Researcher: The target is a UPAR/Ly6 domain-containing protein from Clupeocephala: MRSAACAVVLLLMIYQGEALRCNYCFGKGTTLCTPTSVQTCSPLANACGAVILGSPLNSSFRQCMNMAVCQGYIKTPGAFASCCSTDLCN

The starting minibinder is: SNMSDEEIAQEPFELAIEKFIETGNRIKEARKKAKSKKDREEIKRLIPQFTLLLLVIIHHMLNQ

Modelled complex:
Amino acid sequence: MRSAACAVVLLLMIYQGEALRCNYCFGKGTTLCTPTSVQTCSPLANACGAVILGSPLNSSFRQCMNMAVCQGYIKTPGAFASCCSTDLCN
Amino acid sequence: SNMSDEEIAQEPFELAIEKFIETGNRIKEARKKAKSKKDREEIKRLIPQFTLLLLVIIHHMLNQ
């Protein structure tokens, strides 16, 4: 029973689809940077984020991130963020 | 990922730590002198910045 359950879980993980892919960049200033590469996300990173940080950091980035962390940026004054969960949506 | 991507991502974290300490000290000093409306308004302005810096630090630590 445990061996069969483990096999089913592993097969479901394989057939759940590919890892999420997100645009990646980092830039100084408060203009959102242009993607420079593609990031293949770890299982914990279930979202693509695009974030602009205001003073004092004055920077921007796009990357794989956990959706809860990305939503944290949306809720935090001084940051502008968008979060999405499809390939290269950021 | 590329080494340049990692180097780029690391710089915001180091800056965030530096600014987190600085902002925390400014809040602490303002609380010692919080006798005027101006002092209380500065604390209100700095707290969101402190929170954002903390989020950036936590985000970086979670990605390690």

Modeller: Every structure and every effect on binding here is computed rather than measured.

Researcher: Is the mutant with p.Lys19Arg and p.Val56Glu predicted to bind more strongly or more weakly than our template, the starting design?

Modeller: Far more weakly. In the template, binder Lys19 rests on target Pro56, and binder Val56 sits among target Leu53, Leu57 and Tyr73. The mutant has no reliable placement. Burying a charge in that hydrophobic patch is a likely cause, though the edits aren't separated.

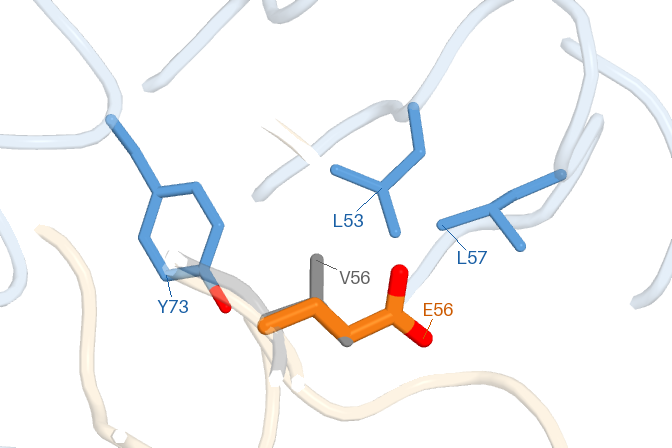
Binder p.Val56Glu overlaid on the template's pose, with the old side chain gray, the new one orange, and target Leu53, Leu57 and Tyr73 blue. Only one of the repeated predictions is pictured each time, with dashes for its possible hydrogen bonds; the text goes by what most predictions agree on, which may be fewer bonds.

Researcher: Is p.Pro48Ala with p.Leu53Tyr an upgrade for binding?

Modeller: Yes, a large predicted upgrade, and this becomes the template. Both edits lie in the binder's second helix and keep their partners: Ala48 meets target Pro77, and Tyr53 meets target Pro56 and Leu57. Alanine may suit the helix better, and tyrosine may cover more of the target loop. Binder Ala9 and Thr51 also gain contact with target Phe26 and Thr76, respectively, while binder Ala16 eases off target Leu57, and binder Val56 off target Leu57 and Tyr73.

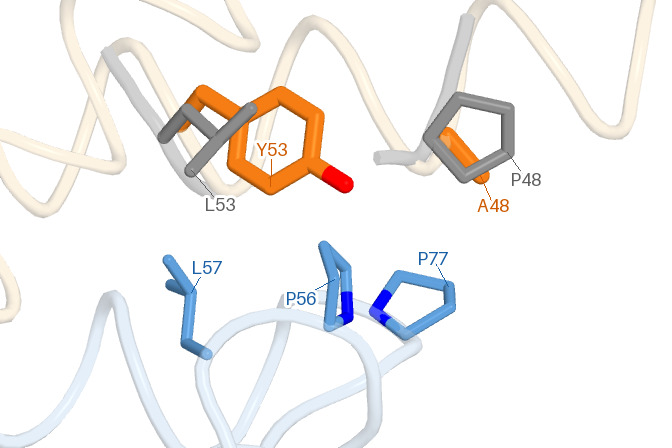
Binder p.Leu53Tyr and p.Pro48Ala with target Pro56, Leu57 and Pro77.

Researcher: How do p.Ile8Trp and p.His59Val affect the favourability of binding?

Modeller: It drops sharply in the prediction. Binder Ile8 normally touches target Phe26, while binder His59 nestles against target Phe61, Val69 and Tyr73 and hydrogen-bonds to Gln63 and Tyr73. Valine cannot make those bonds, which may matter, but the mutant's own contacts are uncertain.

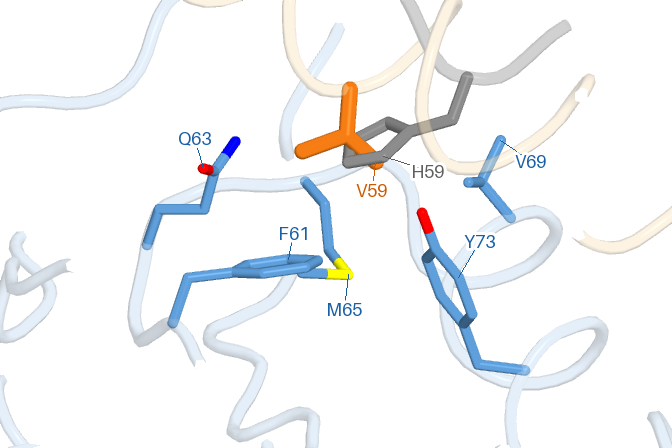
Binder p.His59Val with target Phe61, Gln63, Val69 and Tyr73.

Researcher: Up, down or flat: binding after p.Asp5Val and p.Ala9Tyr?

Modeller: Far down, as modelled. In the template's first helix, Asp5 lies against target Tyr24 and Ala9 against target Phe26. Tyrosine may be too bulky for alanine's place, though no dependable structure emerges to confirm it.

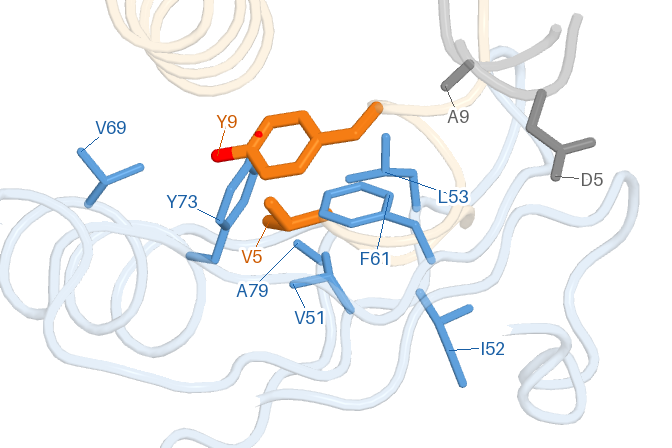
Binder p.Asp5Val and p.Ala9Tyr overlaid on the template's pose, with target Leu53, Phe61, Val69 and Tyr73.

Researcher: Do p.Ala16Glu and p.Leu55Glu make a stronger binder or a weaker one?

Modeller: A much weaker one is predicted, with no clear docking arrangement. Binder Ala16 only grazes target Leu57, but binder Leu55 covers target Gly72 and Tyr73. Neither spot offers an obvious partner for a negative charge, so shedding water from glutamate is probably costly.

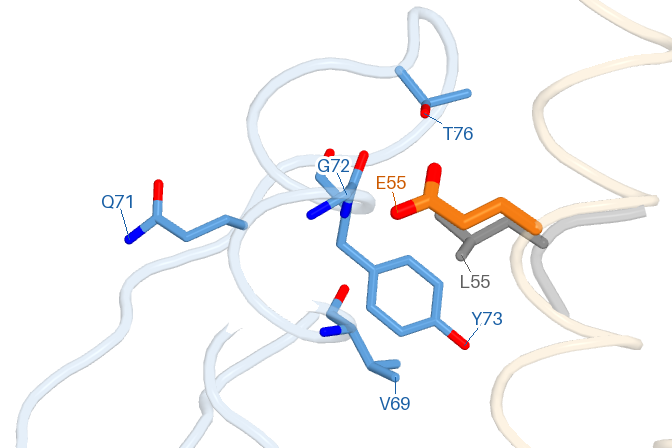
Binder p.Leu55Glu overlaid on the template's pose, with target Gly72, Tyr73 and Thr76.

Researcher: Does p.Leu52Asn with p.Leu62Val improve on the template?

Modeller: No, it's a large computed downgrade. Binder Leu52 fits against target Tyr73, Thr76 and Gly78, whereas binder Leu62 just brushes target Val69. The mutant can't be placed reliably, but polar asparagine at the better-packed position is the likelier culprit.

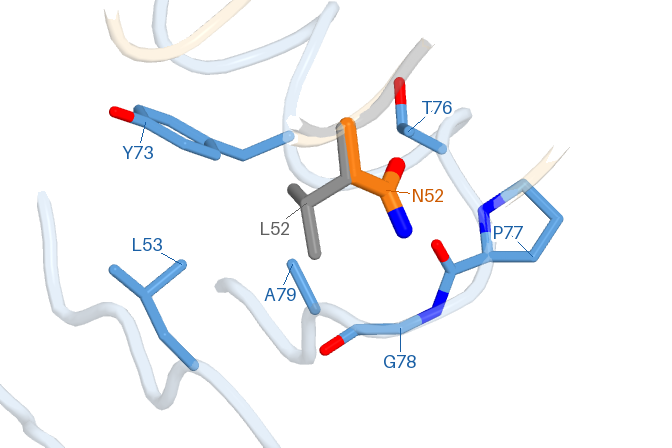
Binder p.Leu52Asn overlaid on the template's pose, with target Tyr73, Thr76 and Gly78.

Researcher: What happens to the favourability of binding with p.Glu11Lys and p.Lys19Ile?

Modeller: It is predicted to fall steeply, leaving the complex poorly defined. Binder Glu11 forms a salt bridge with target Lys28, so reversing its charge plausibly turns attraction into repulsion. Replacing binder Lys19 beside target Pro56 may contribute too.

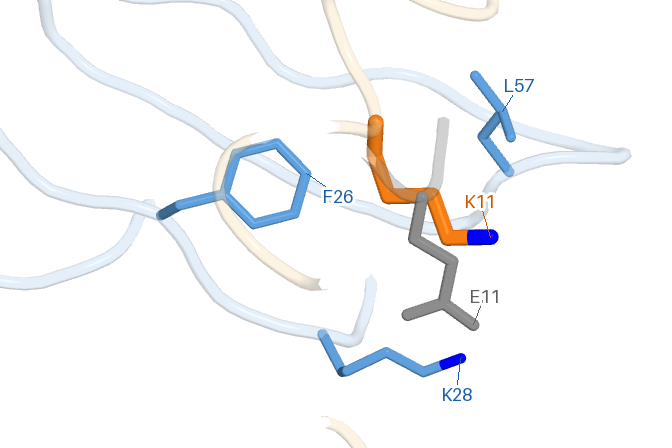
Binder p.Glu11Lys with target Phe26, Lys28 and Leu57.

Researcher: Is binding up, down or flat after p.Glu11Tyr and p.Tyr53Trp?

Modeller: Predicted binding is far down. Tyrosine cannot keep the salt bridge to target Lys28, and tryptophan may crowd target Pro56 and Leu57, where binder Tyr53 fits. Without a trustworthy structure or separate edits, either could be responsible.

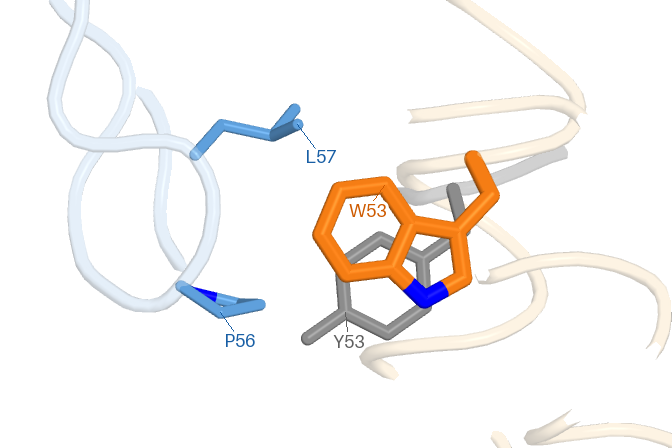
Binder p.Tyr53Trp with target Pro56 and Leu57.

Researcher: Stronger or weaker with p.Val56Leu and p.His59Leu?

Modeller: Much weaker, by prediction, with no settled orientation. Binder Val56 abuts target Leu53, where a longer side chain may not fit. Replacing binder His59 also removes the ring that hydrogen-bonds to target Gln63 and Tyr73, and extra hydrophobicity apparently doesn't compensate.

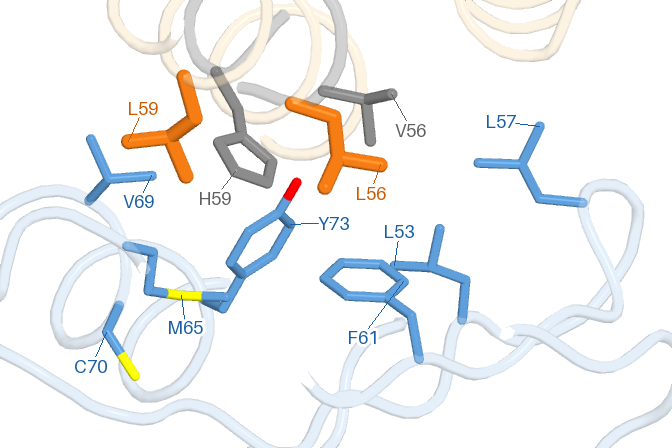
Binder p.His59Leu and p.Val56Leu overlaid on the template's pose, with target Leu53, Phe61, Val69 and Tyr73.

Researcher: Are p.Leu55Trp and p.His59Met an upgrade?

Modeller: No, a large modelled downgrade. Binder Leu55 lies close against the target helix at Gly72 and Tyr73, perhaps too close for tryptophan, and methionine lacks histidine's polar ring. The new contacts can't be read with confidence.

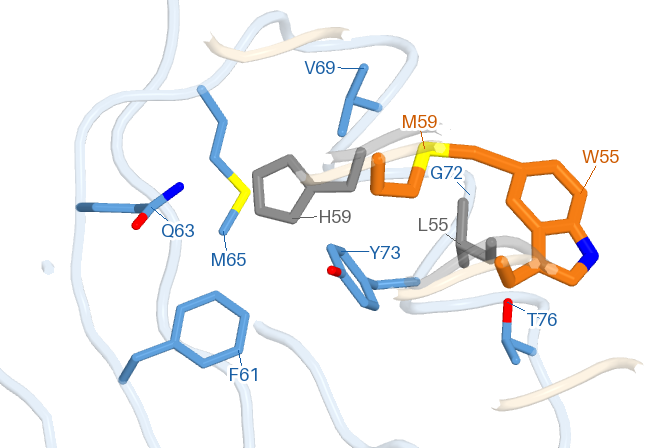
Binder p.His59Met and p.Leu55Trp with target Phe61, Gln63, Gly72 and Tyr73.

Researcher: How does the favourability of binding respond to p.Thr51His and p.His59Trp?

Modeller: It falls heavily in the prediction, and no convincing complex forms. Binder Thr51 leans on target Thr76, and binder His59 sits among target Phe61, Val69 and Tyr73. Both replacements are larger, so crowding is plausible.

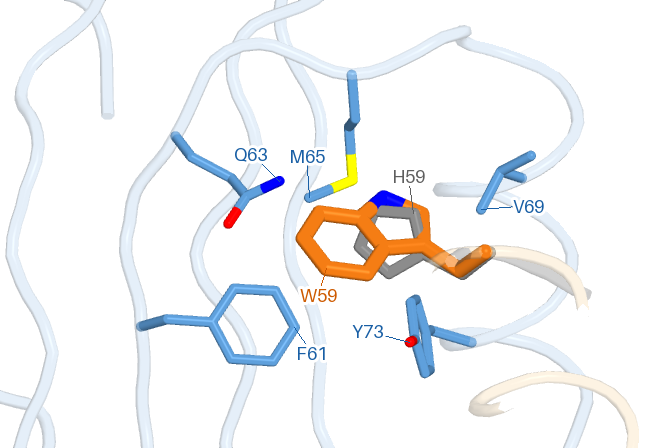
Binder p.His59Trp overlaid on the template's pose, with target Phe61, Gln63, Val69 and Tyr73.

Researcher: Up, down or flat with p.Ala9Tyr and p.Leu52Gln?

Modeller: Computed binding is far down, and the geometry is uncertain. Tyrosine again adds bulk where binder Ala9 meets target Phe26, and another amide replaces the leucine against target Tyr73, Thr76 and Gly78. That fits a need for hydrophobic packing at binder position 52, without isolating it.

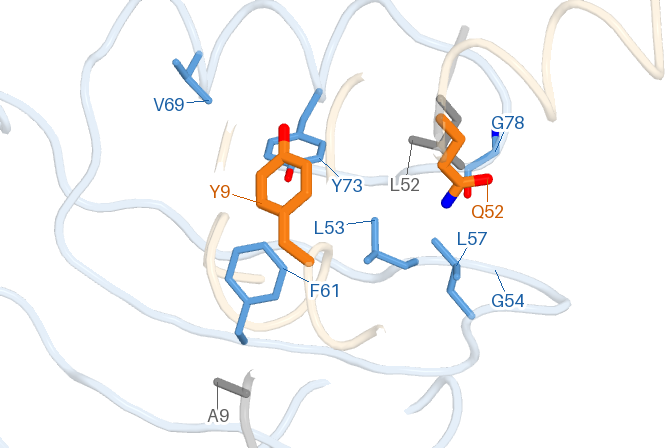
Binder p.Leu52Gln and p.Ala9Tyr overlaid on the template's pose, with target Leu53, Tyr73 and Gly78.

Researcher: Which describes p.Ile8Asp with p.Thr51Ile: stronger or weaker?

Modeller: Neither; predicted binding is about equal, so the template stays. Binder Asp8 still contacts target Phe26, as isoleucine does, while binder Ile51 keeps only a trace of threonine's contact with target Thr76. Both positions seem to allow some variation.

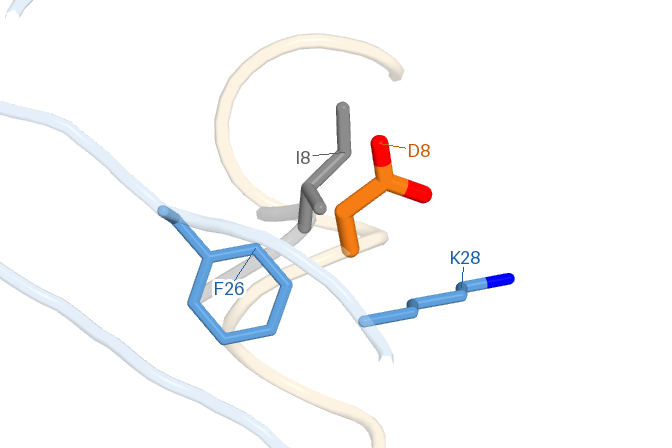
Binder p.Ile8Asp with target Phe26 and Lys28.

Researcher: Is p.Ala9Thr with p.Lys19Val an upgrade?

Modeller: No, a predicted downgrade. Binder Thr9 loses alanine's steady contact with target Phe26, while binder Val19 still reaches target Pro56. Both new residues branch near the backbone, which may also strain the first helix.

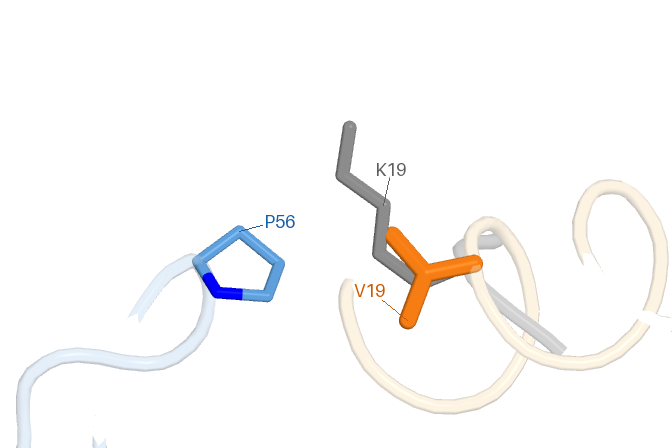
Binder p.Lys19Val with target Pro56.

Researcher: How do p.Pro12Ile and p.Met61Leu change the favourability of binding?

Modeller: It rises greatly in the prediction, and both edits enter the template. Binder Ile12 keeps proline's contact with target Phe26 and adds target Ser59. Binder Asp5 gains packing against target Cys25 and Phe26 and a hydrogen bond to the Phe26 backbone, although binder His59 loses its bond to target Gln63. Removing proline may regularise the helix and improve its fit. Binder position 61 has no lasting target contact before or after, but could help indirectly.

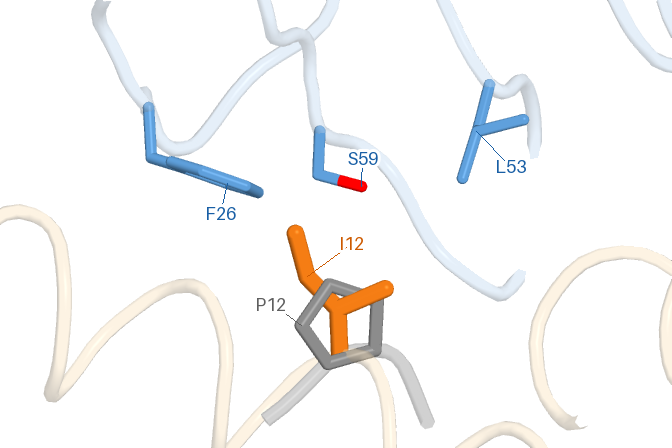
Binder p.Pro12Ile with target Phe26, Leu53 and Ser59.

Researcher: Does binding go up, go down or stay flat with p.Asp5Val and p.Leu62Phe?

Modeller: Down, as modelled. Binder Val5 still touches target Tyr24 and Phe26, but lacks aspartate's hydrogen bonds to target Thr36 and the Phe26 backbone, a plausible cost. Binder Phe62 loses leucine's faint contact with target Val69. Binder His59 regains its bond to target Gln63, apparently without making up the difference.

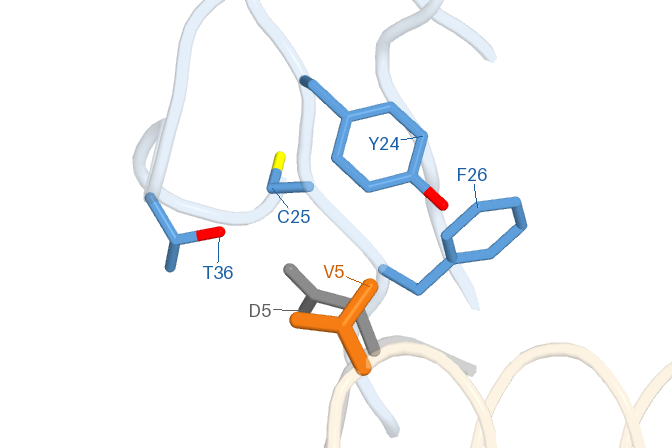
Binder p.Asp5Val with target Tyr24, Cys25, Phe26 and Thr36.

Researcher: Is the mutant with p.Ile8Lys and p.Ile12Leu stronger or weaker?

Modeller: Neither; it is expected to bind about equally, so the template stays. Binder Lys8 remains against target Phe26 and Lys28, leaves Gly27, and hydrogen-bonds to the Phe26 backbone. Binder Leu12 adds target Leu53 and Leu57 to isoleucine's partners. Losses may offset this: binder Asp5 gives up its backbone bond, binder Val56 leaves target Leu53, and binder His59 leaves target Met65.

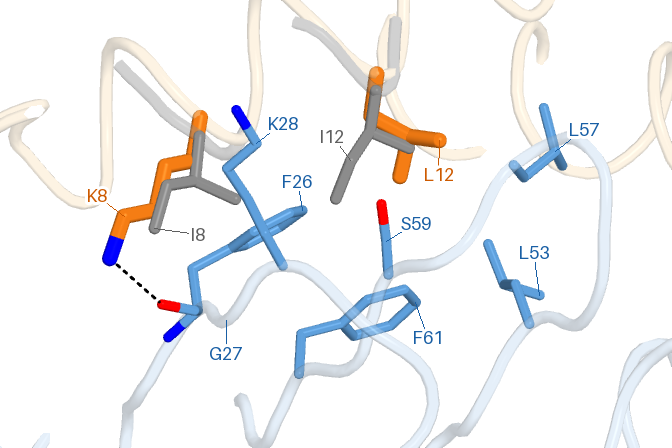
Binder p.Ile12Leu and p.Ile8Lys with target Phe26, Lys28, Leu53, Leu57 and Ser59.

Researcher: Which design comes out best overall?

Modeller: The one carrying p.Pro12Ile, p.Pro48Ala, p.Leu53Tyr and p.Met61Leu, predicted to bind far better than the start: SNMSDEEIAQEIFELAIEKFIETGNRIKEARKKAKSKKDREEIKRLIAQFTLYLLVIIHHLLNQ

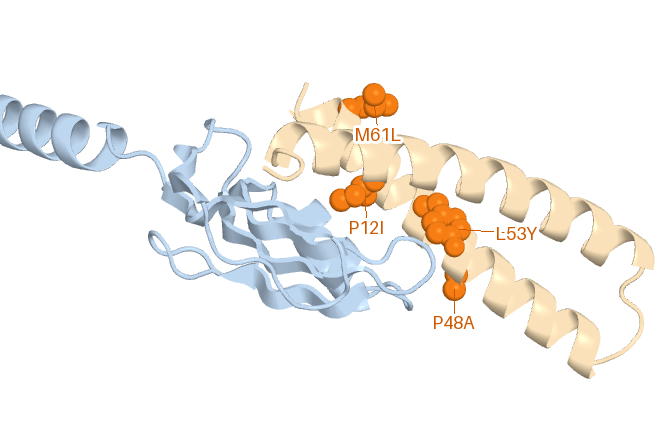
The final complex, with the target pale blue, the binder pale orange, and side chains that differ from the start as orange spheres.

Researcher: What does this target want from a binder?

Modeller: The edits come in pairs, so preferences at single positions are inferences. On the binder's first helix, the predictions favour Asp5 hydrogen-bonding to target Phe26 and Thr36, a small Ala9, Glu11 opposite target Lys28, and isoleucine or leucine at 12 against target Phe26. Binder position 8 is more forgiving, accepting aspartate or lysine.

On the second helix, they favour Ala48 by target Pro77, Tyr53 over target Pro56 and Leu57, and hydrophobic Leu52, Leu55 and Val56 around target Tyr73, where binder His59 both packs and hydrogen-bonds. They disfavour charges or amides in that hydrophobic group, extra bulk at binder position 9, and replacing binder Glu11, Lys19 or His59.